# Substitutions in an antibody Fv designed against a DUF5659 protein

The target is a DUF5659 domain-containing protein from Chlamydiia.

Target sequence: MKNDFKIIISSDLDYEDLCAEIYFDNQFVAILTQEKGFENLLIEIYPPENKKSWLFKFSEFENILKKAKEKLWEMQKK

Starting Fv, numbered sequentially along each chain: VH: EVQLVESGGGLIQPGGSLRLSCAASGFTLNSSRISWVRQAPGKGLEWVSVIYSDGSTYYADSVKGRFTISRDNSKNTLYLQMSSLRAEDTAVYYCARGHRPKLAYWGQGTMVTVSS VL: DIQMTQSPFTLSASVGDRVTITCRASQSIDGSLNWYQQKPGKAPKLLIYAAFTLTSGVPSRFSGSESGTDFTLTISSLQPEDFATYYCQQRFLLPRTFGQGTKVEIK

All structures and binding outcomes described here are computed predictions, not measurements.

## Mutant 1

Heavy Pro101Arg + light Leu93Ile + light Arg96Ser is predicted to be strongly deleterious relative to the starting design, the first parent. In the parent, heavy Pro101 rests against target Glu21 and Phe28, light Arg96 hydrogen-bonds to the backbone and side chain of target Ser11, and light Leu93 grazes that serine. The mutant cannot be placed reliably on the target. Crowding at the proline site and lost hydrogen bonds are both plausible causes.

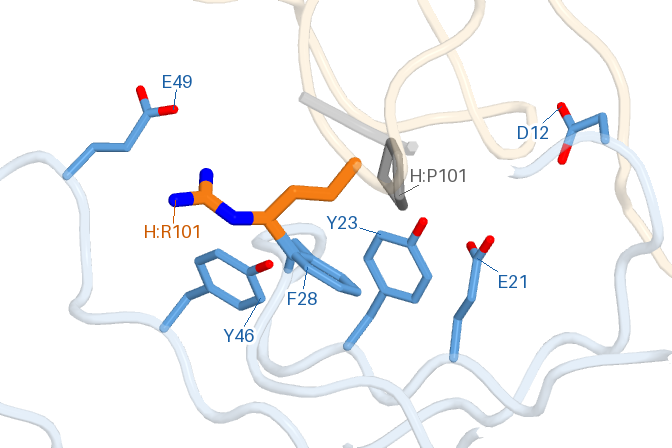
Heavy Pro101Arg near target Glu21 and Phe28, with the old side chain gray, the new one orange and target residues blue. Each close-up shows one of several predicted models, with close polar atoms joined by dashes; some don't hold up in repeat predictions, and the text doesn't count them.

## Mutant 2

The prediction for heavy Arg100Gly + light Asp30Ser is strongly deleterious. Heavy Arg100 forms salt bridges with target Asp14 and Glu44 and a hydrogen bond with target Tyr46, while light Asp30 pairs with target Lys71. No dependable complex emerges without these two charges, although this mutant cannot show which matters more.

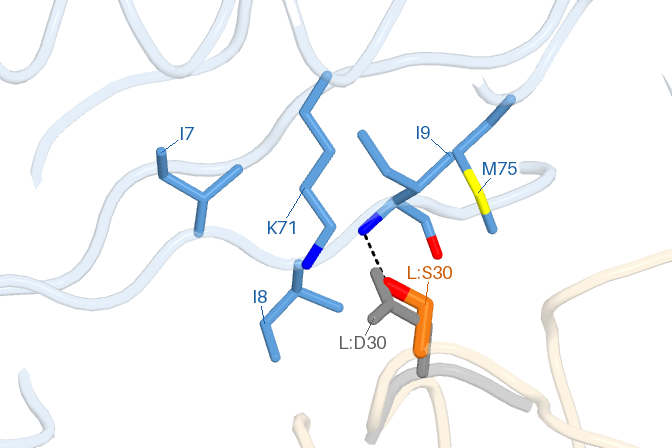
Light Asp30Ser beside target Ile9, Lys71 and Met75.

## Mutant 3

Together, light Ser32Arg + light Tyr49His + light Leu93Tyr are predicted to be highly deleterious. The parent's light Ser32 hydrogen-bonds to the backbone of target Ile9, and light Tyr49 lies against target Tyr23. The mutant's binding mode is unresolved. Arginine may not fit so close to the target strand, and histidine may offer too little packing surface.

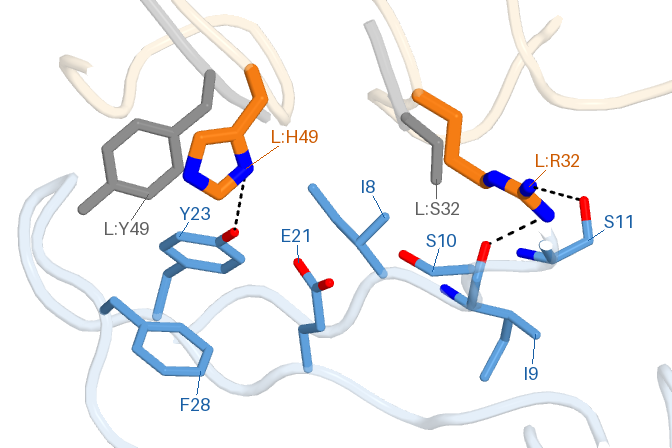
Light Ser32Arg + light Tyr49His near target Ile9, Ser10 and Tyr23.

## Mutant 4

Light Gly31Ser + light Ala50Gln has a strongly deleterious predicted effect. Both substitutions enlarge small residues: light Gly31 skims target Ile8, and light Ala50 sits against target Tyr23. A shortage of room could be responsible, but there is no trustworthy model of the mutant complex to confirm it.

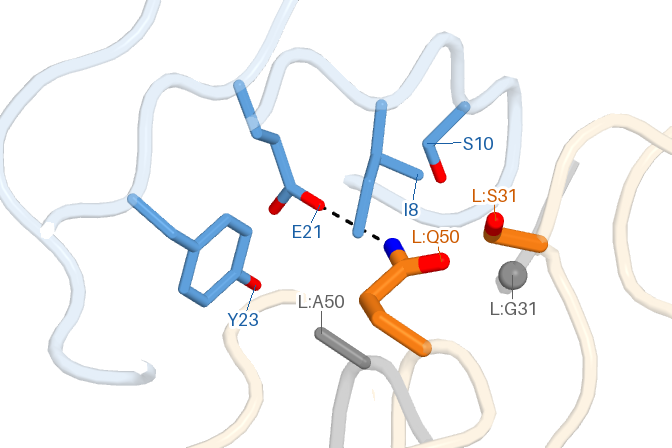
Light Gly31Ser + light Ala50Gln with target Ile8 and Tyr23.

## Mutant 5

Heavy Asp54Thr + light Phe92Leu + light Leu93Ser is predicted to be beneficial and becomes the parent. Heavy Asp54 has no stable target contact, whereas threonine hydrogen-bonds to target Glu16. A neutral donor probably suits this acidic loop better than another carboxylate.

Light Leu92 retains the phenylalanine's packing against target Ile9 and its backbone hydrogen bond to target Ser11. It also reaches target Met75, which light Asp30 ceases to contact. Light Ser93 remains peripheral. Elsewhere, light Phe52 gains contact with target Lys6, and light Arg91 loses a hydrogen bond to target Ser10. The gain cannot be assigned to any one substitution.

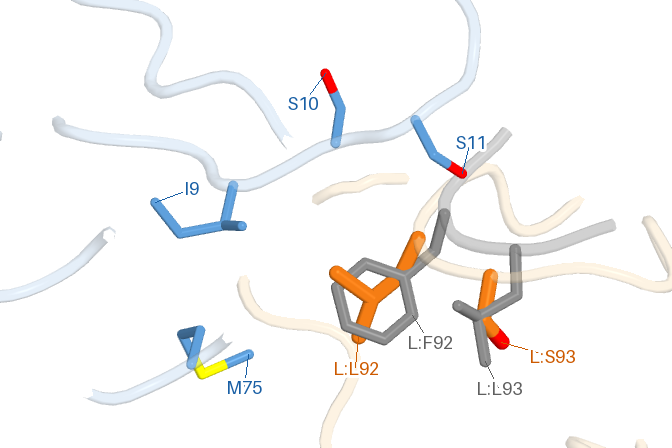
Light Phe92Leu + light Leu93Ser beside target Ile9, Ser11 and Met75.

## Mutant 6

Against the new parent, heavy Ser53Asn + light Gly31Thr is predicted to be strongly deleterious. Heavy Ser53 only brushes target Asp14, as light Gly31 does target Ile8, so lost contacts hardly explain why the mutant finds no reliable orientation. Like mutant 4, it replaces light Gly31, hinting that glycine's small size or backbone freedom matters.

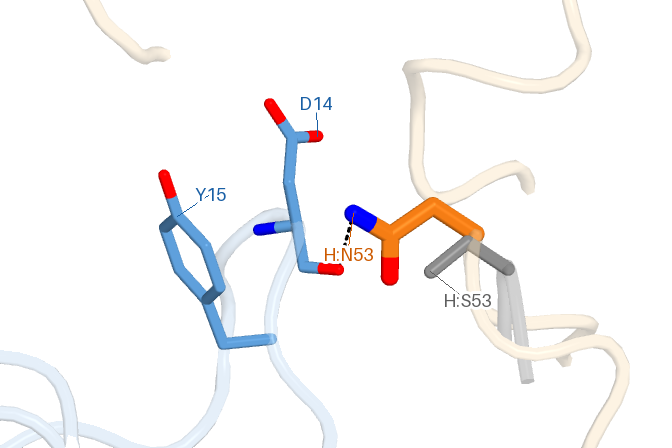
Heavy Ser53Asn near target Asp14 and Tyr15.

## Mutant 7

For heavy Ser53Lys + light Arg91Tyr the predicted effect is beneficial, and both substitutions pass into the parent. Where serine makes a glancing contact, heavy Lys53 lies along target Asp14 and Tyr15, with a backbone-to-backbone hydrogen bond to the former and another hydrogen bond to the latter. Lysine's long aliphatic stem may suit this loop as much as its charge does.

Light Tyr91 gives up the arginine's salt bridge to target Glu21 and hydrogen bond to target Tyr23, but packs against target Ser10 and Asp12 and retains backbone pairing with target Ser11. Light Arg96 also loses a salt bridge to target Asp12. The new contacts at the two sites apparently outweigh these losses.

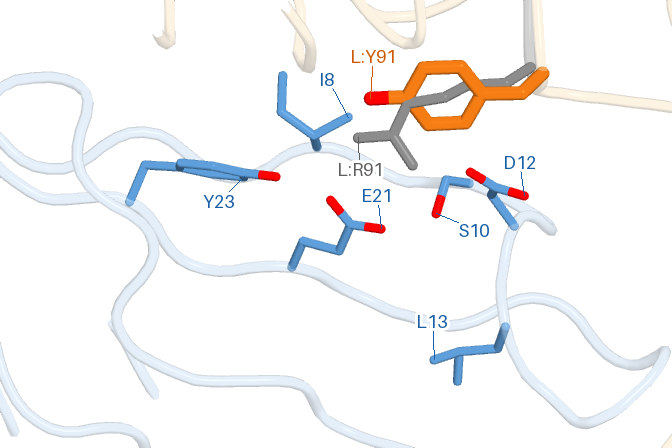
Light Arg91Tyr among target Ser10, Asp12, Glu21 and Tyr23.

## Mutant 8

Heavy Arg100Phe + light Ala50Tyr is predicted to be severely deleterious. In the parent, heavy Arg100 touches target Leu13 and Ile31 and forms a salt bridge with target Glu44. Phenylalanine could supply packing but not charge, and tyrosine may be too large where light Ala50 meets target Tyr23. With no convincing bound structure, both explanations remain tentative.

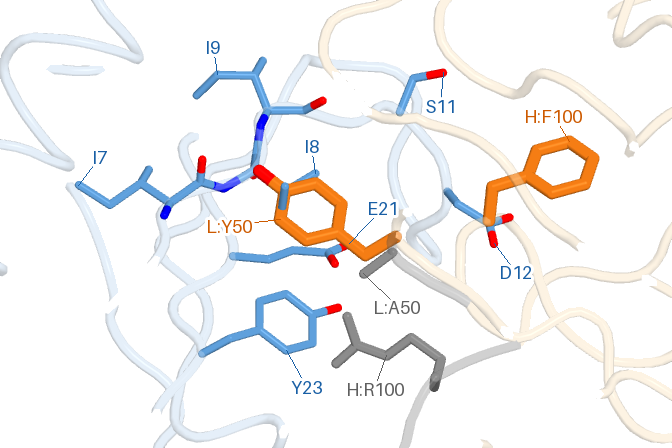
Heavy Arg100Phe + light Ala50Tyr overlaid on the parent's pose, with target Asp12, Glu21 and Tyr23.

## Mutant 9

The pair heavy Ser31Tyr + light Thr53Ile is predicted to be deleterious. Heavy Tyr31 engages target Asp14 no more than serine does. Light Ile53 contacts target Tyr23 and Asn26 but lacks the hydroxyl through which threonine bonds to the Asn26 backbone. That loss may outweigh both the added packing and a new salt bridge between light Glu66 and target Lys6.

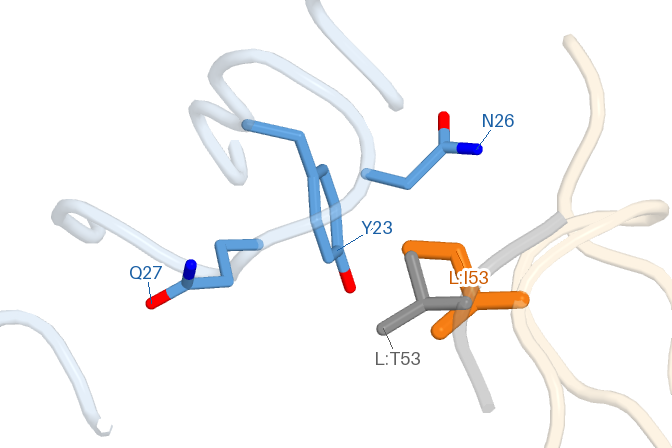
Light Thr53Ile beside target Tyr23, Asn26 and Gln27.

## Mutant 10

With light Asp30Glu + light Gly31Ser + light Ser93Arg, the prediction is deleterious. Light Glu30 preserves the salt bridge to target Lys71 but loses the aspartate's packing and hydrogen bond at target Ile9. Light Ser31 presses against target Ile8, and light Arg93 makes only fleeting contacts. A new salt bridge from heavy Lys53 to target Glu35 does not rescue the mutant. A poorer fit along the target strand is a possible cause, and once again light Gly31 is among the residues replaced.

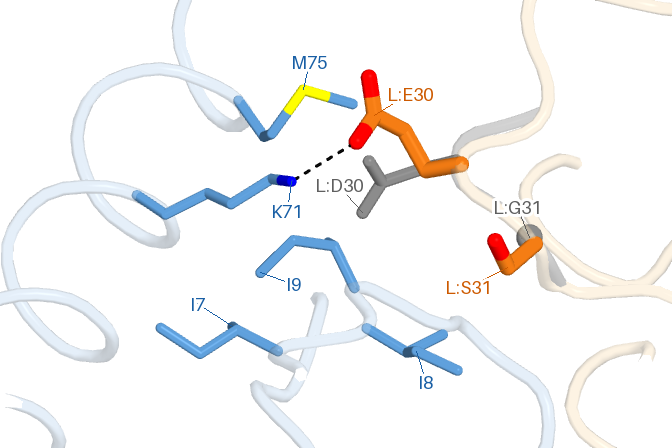
Light Asp30Glu + light Gly31Ser near target Ile8, Ile9 and Lys71.

## Mutant 11

Heavy Arg33His + light Asp30Ala is predicted to be roughly neutral, so the parent stays. Heavy His33 replaces the arginine's salt bridge to target Asp12 with a hydrogen bond and keeps the bonds to target Leu13 and Asp14. Light Ala30 cannot pair with target Lys71, yet still holds target Ile9 through packing and a backbone hydrogen bond. Both salt bridges seem dispensable, perhaps partly because light Arg96 now pairs with target Asp12.

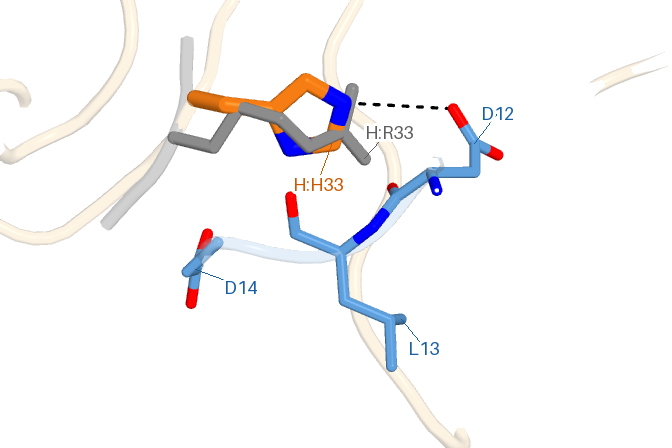
Heavy Arg33His with target Asp12, Leu13 and Asp14.

## Mutant 12

Combining heavy Arg33Gly + light Leu94Val is predicted to be beneficial, and this mutant takes over as parent. Of the arginine's contacts with target Asp12, Leu13 and Asp14, heavy Gly33 keeps only its backbone hydrogen bond to Asp14. Light Val94 just reaches target Ser11, whereas leucine has no persistent contact.

Nearby, heavy Arg100 gains packing against target Asp14 and Thr33, and heavy Thr54 against target Tyr15, while heavy Ser56 and Tyr58 lose hydrogen bonds to target Glu16. Removing a bulky side chain may let neighboring loops settle, but the contacts alone do not clearly explain the gain.

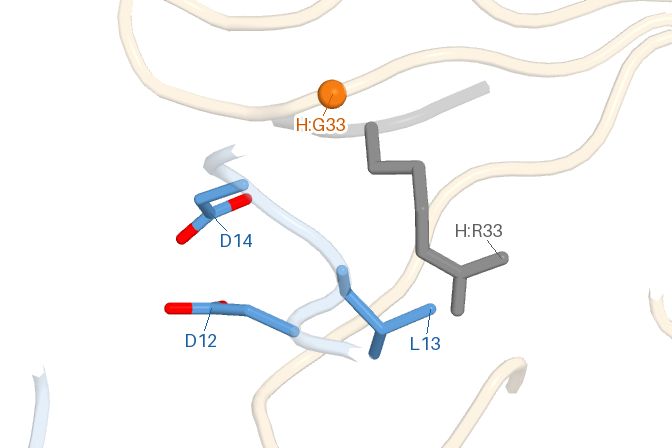
Heavy Arg33Gly beside target Asp12, Leu13 and Asp14.

## Mutant 13

Heavy Tyr52Leu + heavy Lys102Arg is predicted to be strongly deleterious. Heavy Tyr52 spans the target loop from Leu13 to Glu16, whereas leucine touches only those two end residues. Neighboring heavy Lys53 also loses its hydrogen bonds to target Asp14 and Tyr15. Heavy Arg102, unlike the scarcely engaged lysine, forms salt bridges with target Asp12 and Glu21, but these apparently cannot make up for a broad aromatic face against the loop.

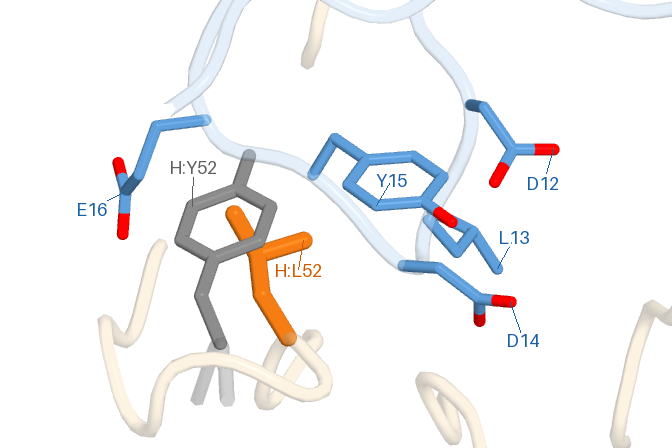
Heavy Tyr52Leu along the target segment from Asp12 to Glu16.

## Mutant 14

The predicted effect of heavy Lys102Arg + light Ser32Ala is about neutral, and neither is retained. Here heavy Arg102 merely grazes target Leu13, as lysine does, which points to heavy Tyr52Leu as the likelier liability in mutant 13. Light Ala32 loses the serine's hydrogen bond to the target Ile9 backbone, as does light Asp30, while light Arg96 gains one to the target Asp12 backbone. Taken with mutant 3, this suggests that small size matters more than a hydroxyl at light position 32.

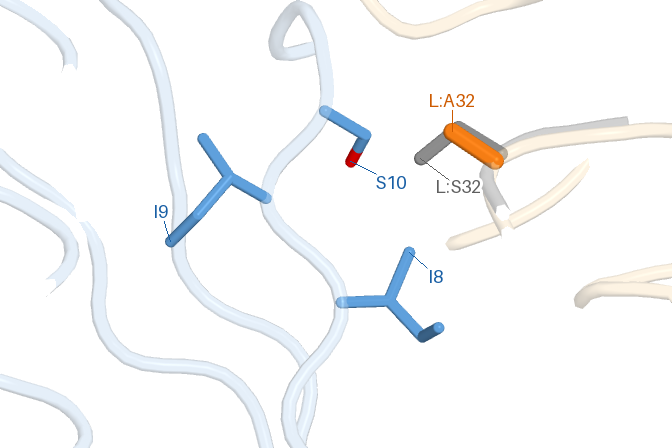
Light Ser32Ala near target Ile8, Ile9 and Ser10.

## Mutant 15

Heavy Gly98Thr + light Asp30Ser is predicted to be essentially neutral, leaving the parent unchanged. Heavy Thr98, like glycine, scarcely meets target Leu13. Light Ser30 keeps the hydrogen bond to the target Ile9 backbone and exchanges the salt bridge to target Lys71 for a hydrogen bond. This tolerance implicates heavy Arg100Gly in the outcome of mutant 2, although the parents differ.

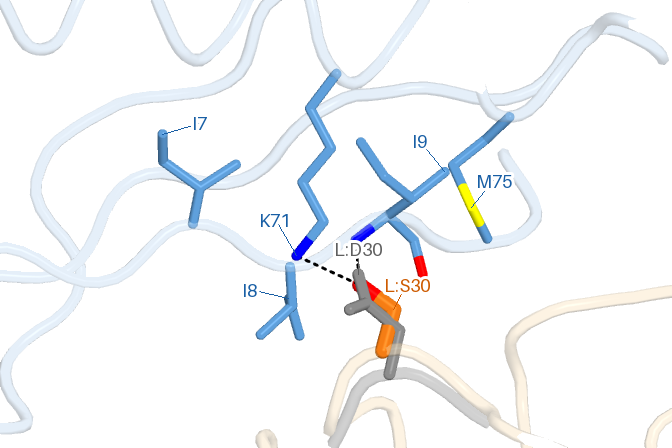
Light Asp30Ser with target Ile9, Lys71 and Met75.

## What the predictions favor

The best design is mutant 12, predicted to be far better than the start, with a confidently modelled interface. It carries heavy Arg33Gly + Ser53Lys + Asp54Thr and light Arg91Tyr + Phe92Leu + Leu93Ser + Leu94Val.

Final Fv: VH: EVQLVESGGGLIQPGGSLRLSCAASGFTLNSSGISWVRQAPGKGLEWVSVIYKTGSTYYADSVKGRFTISRDNSKNTLYLQMSSLRAEDTAVYYCARGHRPKLAYWGQGTMVTVSS VL: DIQMTQSPFTLSASVGDRVTITCRASQSIDGSLNWYQQKPGKAPKLLIYAAFTLTSGVPSRFSGSESGTDFTLTISSLQPEDFATYYCQQYLSVPRTFGQGTKVEIK

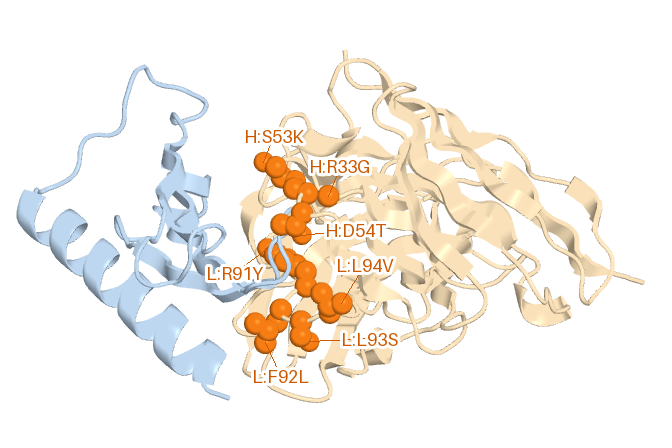
The final complex, with the target pale blue, the binder pale orange and side chains that differ from the start as orange spheres.

Because every mutant combines substitutions, preferences at single positions are inferences. On the heavy chain, the predictions favor Arg100, whose positive charge meets target Asp12, Asp14, Glu35 and Glu44, with compact Pro101 against target Phe28. They favor aromatic heavy Tyr52, supported by Lys53 and Thr54, across the target loop from Leu13 to Glu16. Heavy position 33 needs no side chain.

On the light chain, they favor backbone pairing of Tyr91 and hydrophobic Leu92 with target Ser11, reinforced by light Arg96. Small residues suit light positions 31, 32 and 50, a hydroxyl at light 53 suits the target Asn26 backbone, and light Tyr49 covers target Tyr23. Light position 30 accepts aspartate, serine or alanine, so a short side chain near target Ile9 seems to matter more than charge.

The predictions argue against removing the charge of heavy Arg100 or the ring of heavy Tyr52, replacing light Gly31, or adding bulk where the light chain lies close to the target strands. They give no support to trading that close fit for extra salt bridges.